Client: The target is a putative lipoprotein from Kurthia.

Target sequence: MRKAYVGIILLIGTLLLGACNETTTSHSIQYGKIIQNDEVELTHTLRNEQVYEKIHEILKEATNVGMSEDELSHFSSQYIQFKNTRQNMLIANYYLWEDRKNQRYICRPFYESKYLFYEVTAHNYRELKKQIEKVKKSKEKLDKDETVTKKQPEQTPNLLGD

Starting minibinder: MKLENLKAFLYDNDEWIELTKEELKETWKEAGIEPNLEELEIKIGEPAYFETTDPDGRPQPLLKIRVEEQ

Structure prediction before any mutation:
Amino acid sequence: MRKAYVGIILLIGTLLLGACNETTTSHSIQYGKIIQNDEVELTHTLRNEQVYEKIHEILKEATNVGMSEDELSHFSSQYIQFKNTRQNMLIANYYLWEDRKNQRYICRPFYESKYLFYEVTAHNYRELKKQIEKVKKSKEKLDKDETVTKKQPEQTPNLLGD
Amino acid sequence: MKLENLKAFLYDNDEWIELTKEELKETWKEAGIEPNLEELEIKIGEPAYFETTDPDGRPQPLLKIRVEEQ
């Protein structure tokens, strides 16, 4: 009967470790495309703590760079956002520009100044791309409220009145 | 997390306008999005955002909060 008790103890320990890991699944990442007039169409979502933290840390390490919109016209534009779904908070969101030929990512916090650009360190290009591809491979479904396009905020909905 | 440790900003006219703690509580309450402050998971010095919707149902920024060291 002592062997049965050892088996039970090991099973209980395993379950406790699994429960601890589940507390970190509140973090989700959404990836999207930039369409006409800087509107965002979300296309993928992933609930994965490791991918979330890796992408977020890489983007936070980006350093200010002098860029103009003309220089970015040849980059591939993308969008990424970070949510804590348990607390209904948007932790960060970024406009991204990728130049695959030169292995560069430029980013800008989406809800902050549109005049400040940041470049991901060259050392982090391949890792950032690898992690973003994991988000793009996700088969998880977007929430209903995530299927509506997101726009840069304006003072009023009337474009002429801005 | 304690209310006294937060800086808060309202999104208005493409700018983030700083709110008092009382204004933050009123904005959260009126928008129906008041969080449980004891459970907030925000790194010191990093913002977090609360969104609302425009008349077309699209997400837009409403509030930004940031944890400050006291």

Consultant: All the structures and outcomes here are computed predictions, untested by experiment.

Client: What does Glu51→Lys + Gln60→Ile do to the binder?

Consultant: It is predicted to impair binding severely, leaving no reliable bound arrangement. Binder Glu51, on strand 3, originally rests against target Leu90 and Tyr111, hydrogen-bonds to that tyrosine and forms a salt bridge with target Lys150. A lysine would face another positive charge, a plausible cause. Binder Gln60 on strand 4 only grazes target Tyr111, but its replacement could also contribute. The starting design stays.

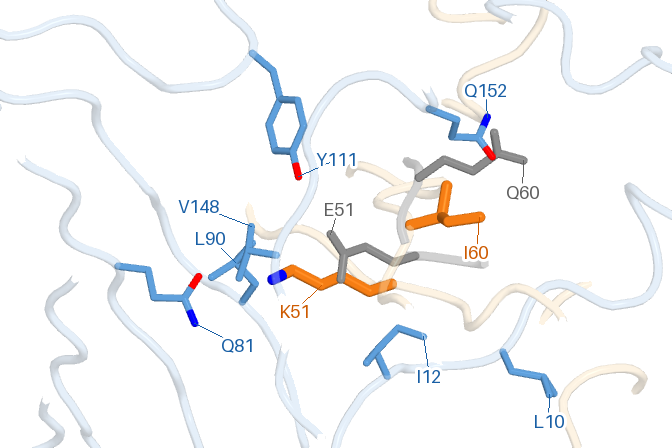
Glu51→Lys + Gln60→Ile near target Leu90, Tyr111 and Val148, with old side chains gray, new ones orange and target residues blue. In every panel, a dashed line is a polar contact in that particular model; the text counts only contacts that most of the models share.

Client: How about Tyr11→Phe + Asp14→Glu?

Consultant: Predicted binding is essentially unchanged, so neither is kept. On binder strand 1, phenylalanine lies against target Pro153 as tyrosine does, suggesting the hydroxyl is dispensable. Binder loop residue 14 goes from brushing target Pro153 and Glu154 to resting against Glu154, where like charges may offset the closer fit.

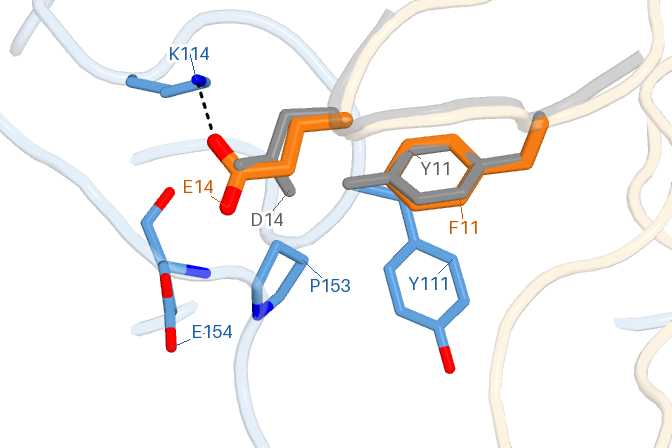
Tyr11→Phe + Asp14→Glu beside target Pro153 and Glu154.

Client: And Leu37→Ile + Pro59→Val?

Consultant: This pair is predicted to improve binding and becomes the best design so far. On binder strand 4, Val59 keeps proline's contact with target Lys150, adds target Val148, and makes backbone hydrogen bonds with target Thr149 and Lys151. Unlike proline, valine has a backbone NH, which suits strand pairing. Binder Arg58 also settles against target Glu39 and sheds a like-charge encounter with target Lys151. Binder loop residue 37 has no lasting contact either way, though this step cannot separate the two substitutions.

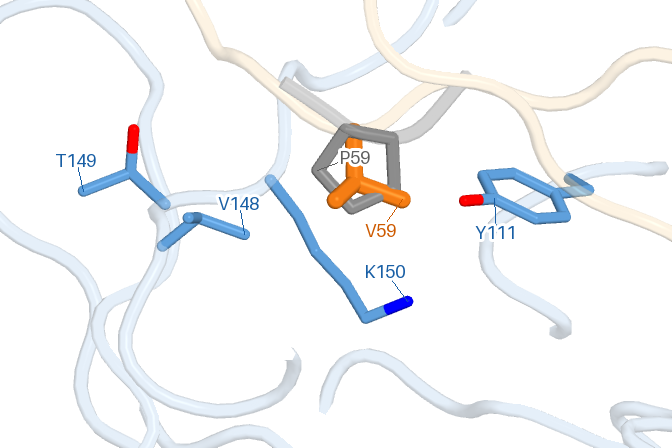
Pro59→Val alongside target Val148, Thr149 and Lys150.

Client: Building on that, what about Glu41→Tyr + Arg58→Lys?

Consultant: The variant is predicted to bind worse and is dropped. Binder loop residue 41 still touches target Gln87, but loses its backbone hydrogen bond there, its hydrogen bond to target Asn84 and its salt bridge with target Arg86, which neutral tyrosine cannot replace. On strand 4, binder Lys58 preserves the salt bridge with target Glu39. The whole binder also shifts, so blame is hard to assign.

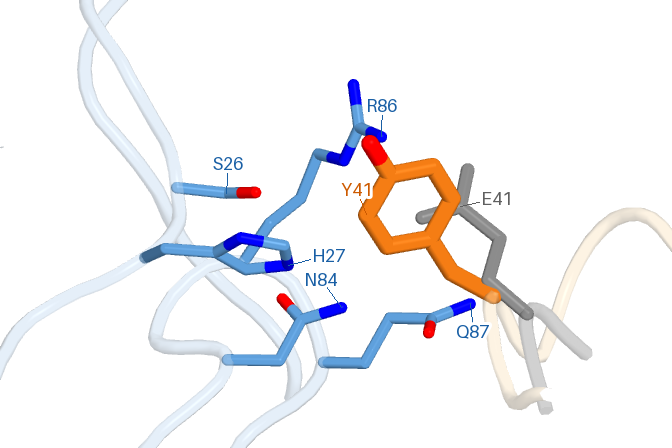
Glu41→Tyr near target Asn84, Arg86 and Gln87, with the old binder overlaid on the new pose.

Client: What happens with Trp16→Phe + Val59→Asp?

Consultant: They are predicted to impair binding greatly, and no convincing complex emerges. Binder Trp16, on strand 2, hydrogen-bonds to the backbone of target Tyr111, and phenylalanine lacks the necessary ring NH. Binder Asp59 would put a charge where valine meets the nonpolar target Val148. Either could be responsible.

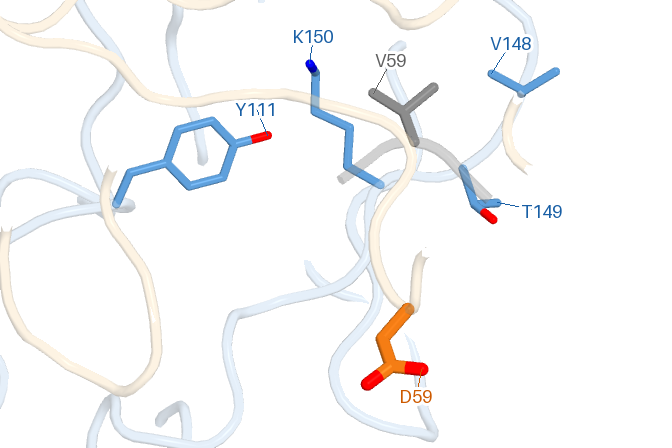
Val59→Asp overlaid on the earlier pose, near target Val148, Thr149 and Lys150.

Client: And Glu51→Arg + Gly57→Ala?

Consultant: That design is predicted to bind far worse, with no dependable placement. Binder Gly57 on strand 4 only skims target Val148, although alanine could restrict its backbone. The likelier problem is again a positive side chain replacing binder Glu51 opposite target Lys150.

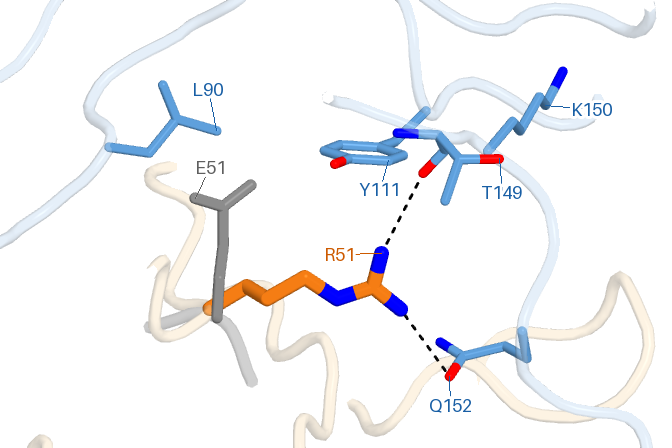
Glu51→Arg among target Leu90, Tyr111 and Lys150.

Client: How does Glu41→Lys + Val59→Ala fare?

Consultant: It is predicted to impair binding. Binder Lys41 gives up glutamate's bonds to target Asn84, Arg86 and Gln87 and merely brushes target Met89; its charge is a poor match for the arginine. Binder Ala59 retains the backbone pairing and the contact with target Lys150, but no longer reaches target Val148. Both losses may count.

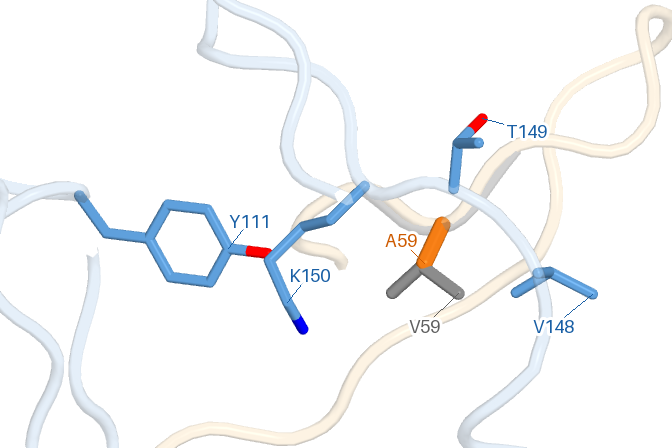
Val59→Ala next to target Val148, Thr149 and Lys150.

Client: What about Asp56→Glu + Val59→Pro?

Consultant: Binding is predicted to stay about the same, and the binder keeps Asp56 and Val59. Its loop residue 56 makes no steady contact in either form. Proline forfeits the backbone bonds to target Thr149 and Lys151 and the contact with target Val148. The contacts don't explain why that costs so little, which cautions against crediting valine alone for the earlier gain.

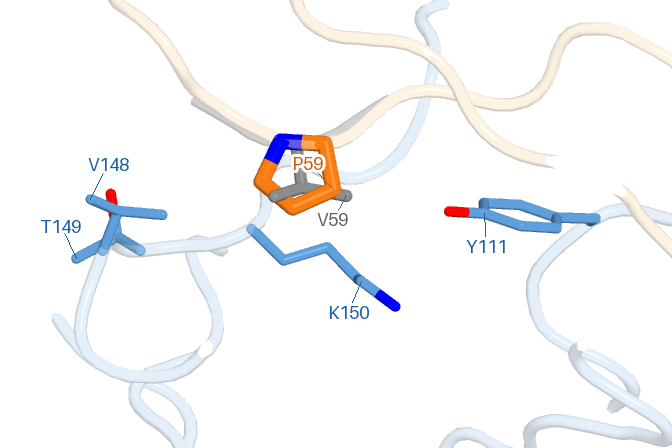
Val59→Pro facing target Val148, Thr149 and Lys150.

Client: What comes of Thr20→Ser + Pro35→Gly?

Consultant: The result is predicted to bind better, and both carry forward into the best design so far. Neither binder loop position holds a target contact before or after. Elsewhere, binder Ala48 gains contact with target Met89 while binder Ile42 loses it, binder Lys43 is no longer close to the like-charged target Lys60, and binder Glu41 loses its hydrogen bond to target Asn84. A more flexible loop might let the binder settle differently, but the contacts give no direct explanation.

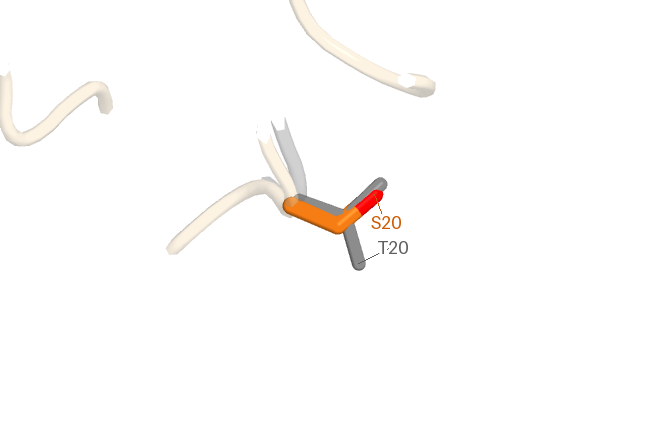
Thr20→Ser, with no target residue near enough to draw.

Client: From there, what does Leu40→Val + Ala48→Glu do?

Consultant: It is predicted to impair binding sharply, with no trustworthy docked structure. Binder Leu40, in a loop, and Ala48, on strand 3, both lie against target Met89. Valine shortens one nonpolar contact, while glutamate brings bulk and charge to the other, so either could spoil the fit around the methionine.

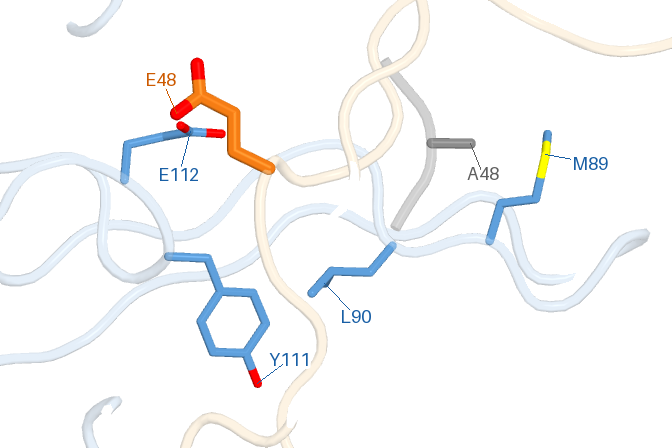
Ala48→Glu superimposed on the earlier pose, near target Met89, Leu90, Tyr111 and Glu112.

Client: And Asp12→Lys + Asp56→Glu?

Consultant: No real change in binding is predicted, and the pair is set aside. Binder positions 12, on strand 1, and 56, in a loop, have no persistent target contact before or after, which probably explains why even a charge reversal is tolerated.

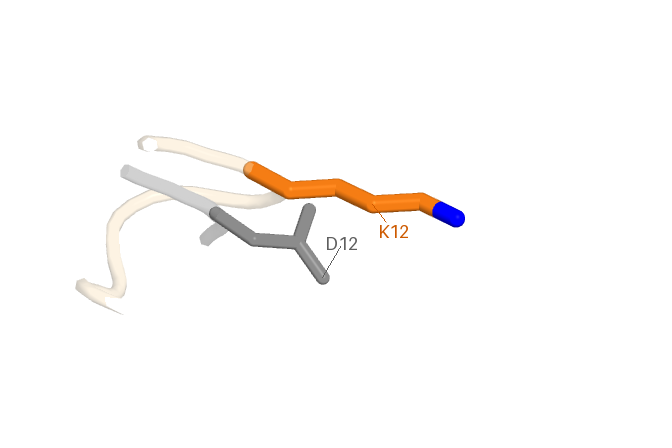
Asp12→Lys, with no target residue within drawing range.

Client: How about Tyr11→Gln + Glu41→Tyr?

Consultant: This variant is predicted to bind much worse and cannot be placed with confidence. Glutamine removes the binder ring that lies on target Pro153, and tyrosine removes the charge that pairs with target Arg86. Every replacement of binder Glu41 so far accompanies a setback, though always alongside another substitution.

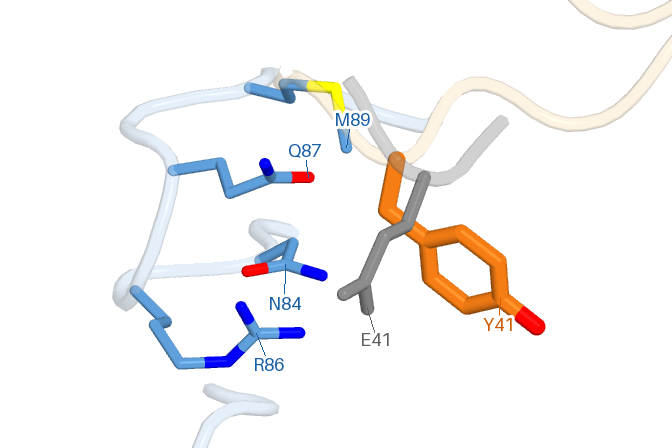
Glu41→Tyr laid over the earlier pose, beside target Asn84, Arg86, Gln87 and Met89.

Client: What follows from Asp14→Ile + Trp16→Lys?

Consultant: Together they are predicted to impair binding heavily. Binder residue 14 leaves target Glu154, and binder residue 16 loses its hydrogen bond to the backbone of target Tyr111. The binder shifts, and its Val59 side chain slips off target Lys150. Both steps that remove the tryptophan fare badly, suggesting that its bond, or its bulk within the binder's fold, matters.

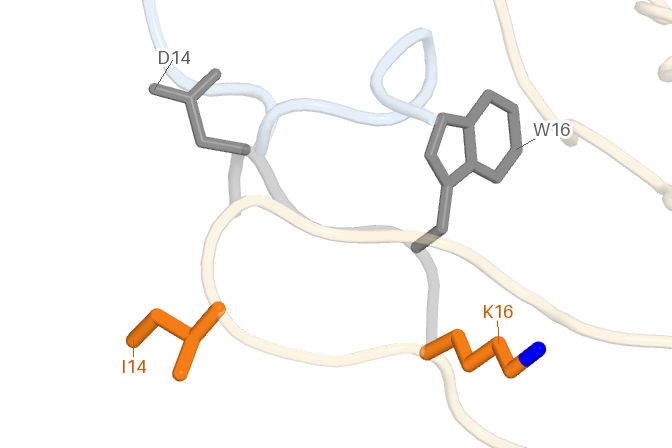
Asp14→Ile + Trp16→Lys, with the old binder overlaid on the new pose and no target residue close enough to show.

Client: And Glu39→Asp + Glu51→Val?

Consultant: The design is predicted to bind far worse, without a credible bound position. The binder's own Glu39, in a loop, has a backbone hydrogen bond with target Gln87, which aspartate could in principle keep. Valine at binder position 51 can neither hydrogen-bond to target Tyr111 through its side chain nor pair with target Lys150. Losing these interactions may thus be enough, even without added repulsion.

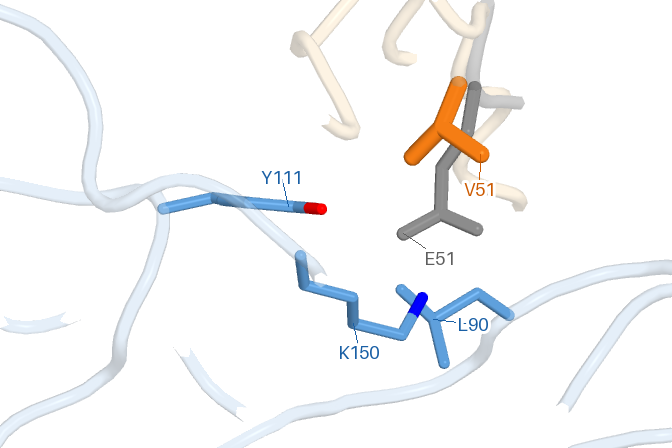
Glu51→Val placed on the earlier pose, with target Leu90, Tyr111 and Lys150.

Client: What does Asp14→Glu + Tyr49→Ile give?

Consultant: This step is predicted to impair binding. On binder strand 3, Ile49 keeps the backbone bond with target Leu90 and still touches target Leu90 and Tyr111. It loses tyrosine's contact with target Ile91 and hydrogen bond to target Glu112, and the binder repositions. Binder residue 14 stays against target Glu154, now with like charges close. Since that substitution appears harmless in an earlier pairing, the missing tyrosine is the stronger suspect.

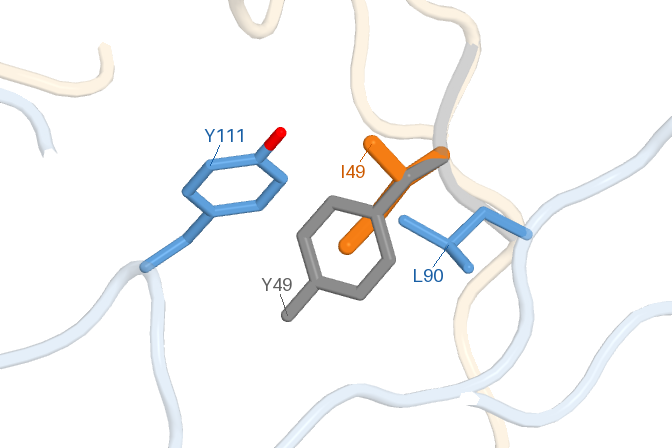
Tyr49→Ile near target Leu90 and Tyr111, with the old binder superimposed on the new pose.

Client: What about Lys25→Ile + Ile37→Leu?

Consultant: It is predicted to bind about equally well, so neither is adopted. Binder residue 25, on helix 1, and loop residue 37 lack stable target contacts in both versions. Binder Leu40 loses touch with target Met89 at little apparent cost. Binder Ile37 alone therefore seems not to explain the earlier gain either.

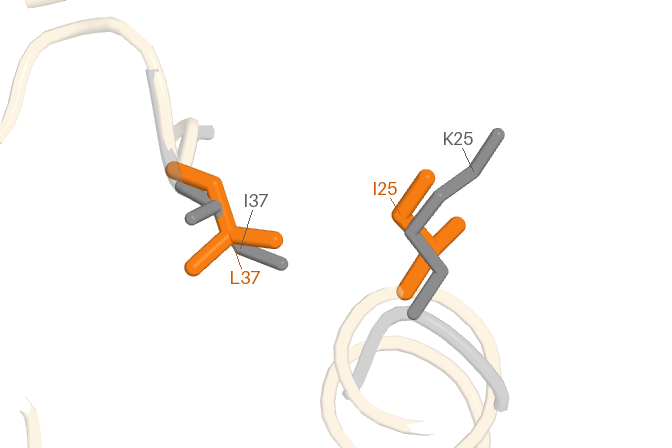
Lys25→Ile + Ile37→Leu, with no target residue near enough to appear.

Client: Which design comes out best overall?

Consultant: The one carrying Thr20→Ser + Pro35→Gly + Leu37→Ile + Pro59→Val. It is predicted to bind far better than the start, with a confidently modelled interface.

Its sequence is: MKLENLKAFLYDNDEWIELSKEELKETWKEAGIEGNIEELEIKIGEPAYFETTDPDGRVQPLLKIRVEEQ

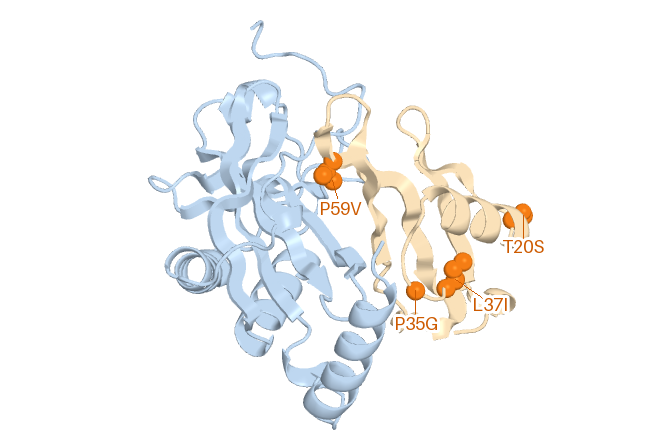
The whole final complex, with the target pale blue, the binder pale orange and side chains that differ from the start as orange spheres.

Client: So what does this target want from a binder?

Consultant: The predictions favor backbone pairing supported by aromatic contacts and matched charges, although paired substitutions make each residue's role an inference. On binder strand 3, they favor Glu51 facing target Tyr111 and Lys150, and Tyr49 pairing with target Leu90 while its hydroxyl reaches target Glu112. They also favor binder Glu41 opposite target Arg86, binder Trp16 bonding to the backbone of target Tyr111, and an aromatic ring at binder position 11 against target Pro153.

Around target Met89, nonpolar binder residues such as Ala48 and Phe50 appear to fit. Binder Val59 pairs with target Thr149 and Lys151, though proline does about as well in one combination. Serine at binder position 20 and glycine at 35 are favored together, despite making no steady contact.

The substitutions to avoid, on these predictions, are those that remove the acids at binder positions 41 and 51, replace its Trp16, strip the rings from its positions 11 and 49, or put negative charge at its positions 48 and 59.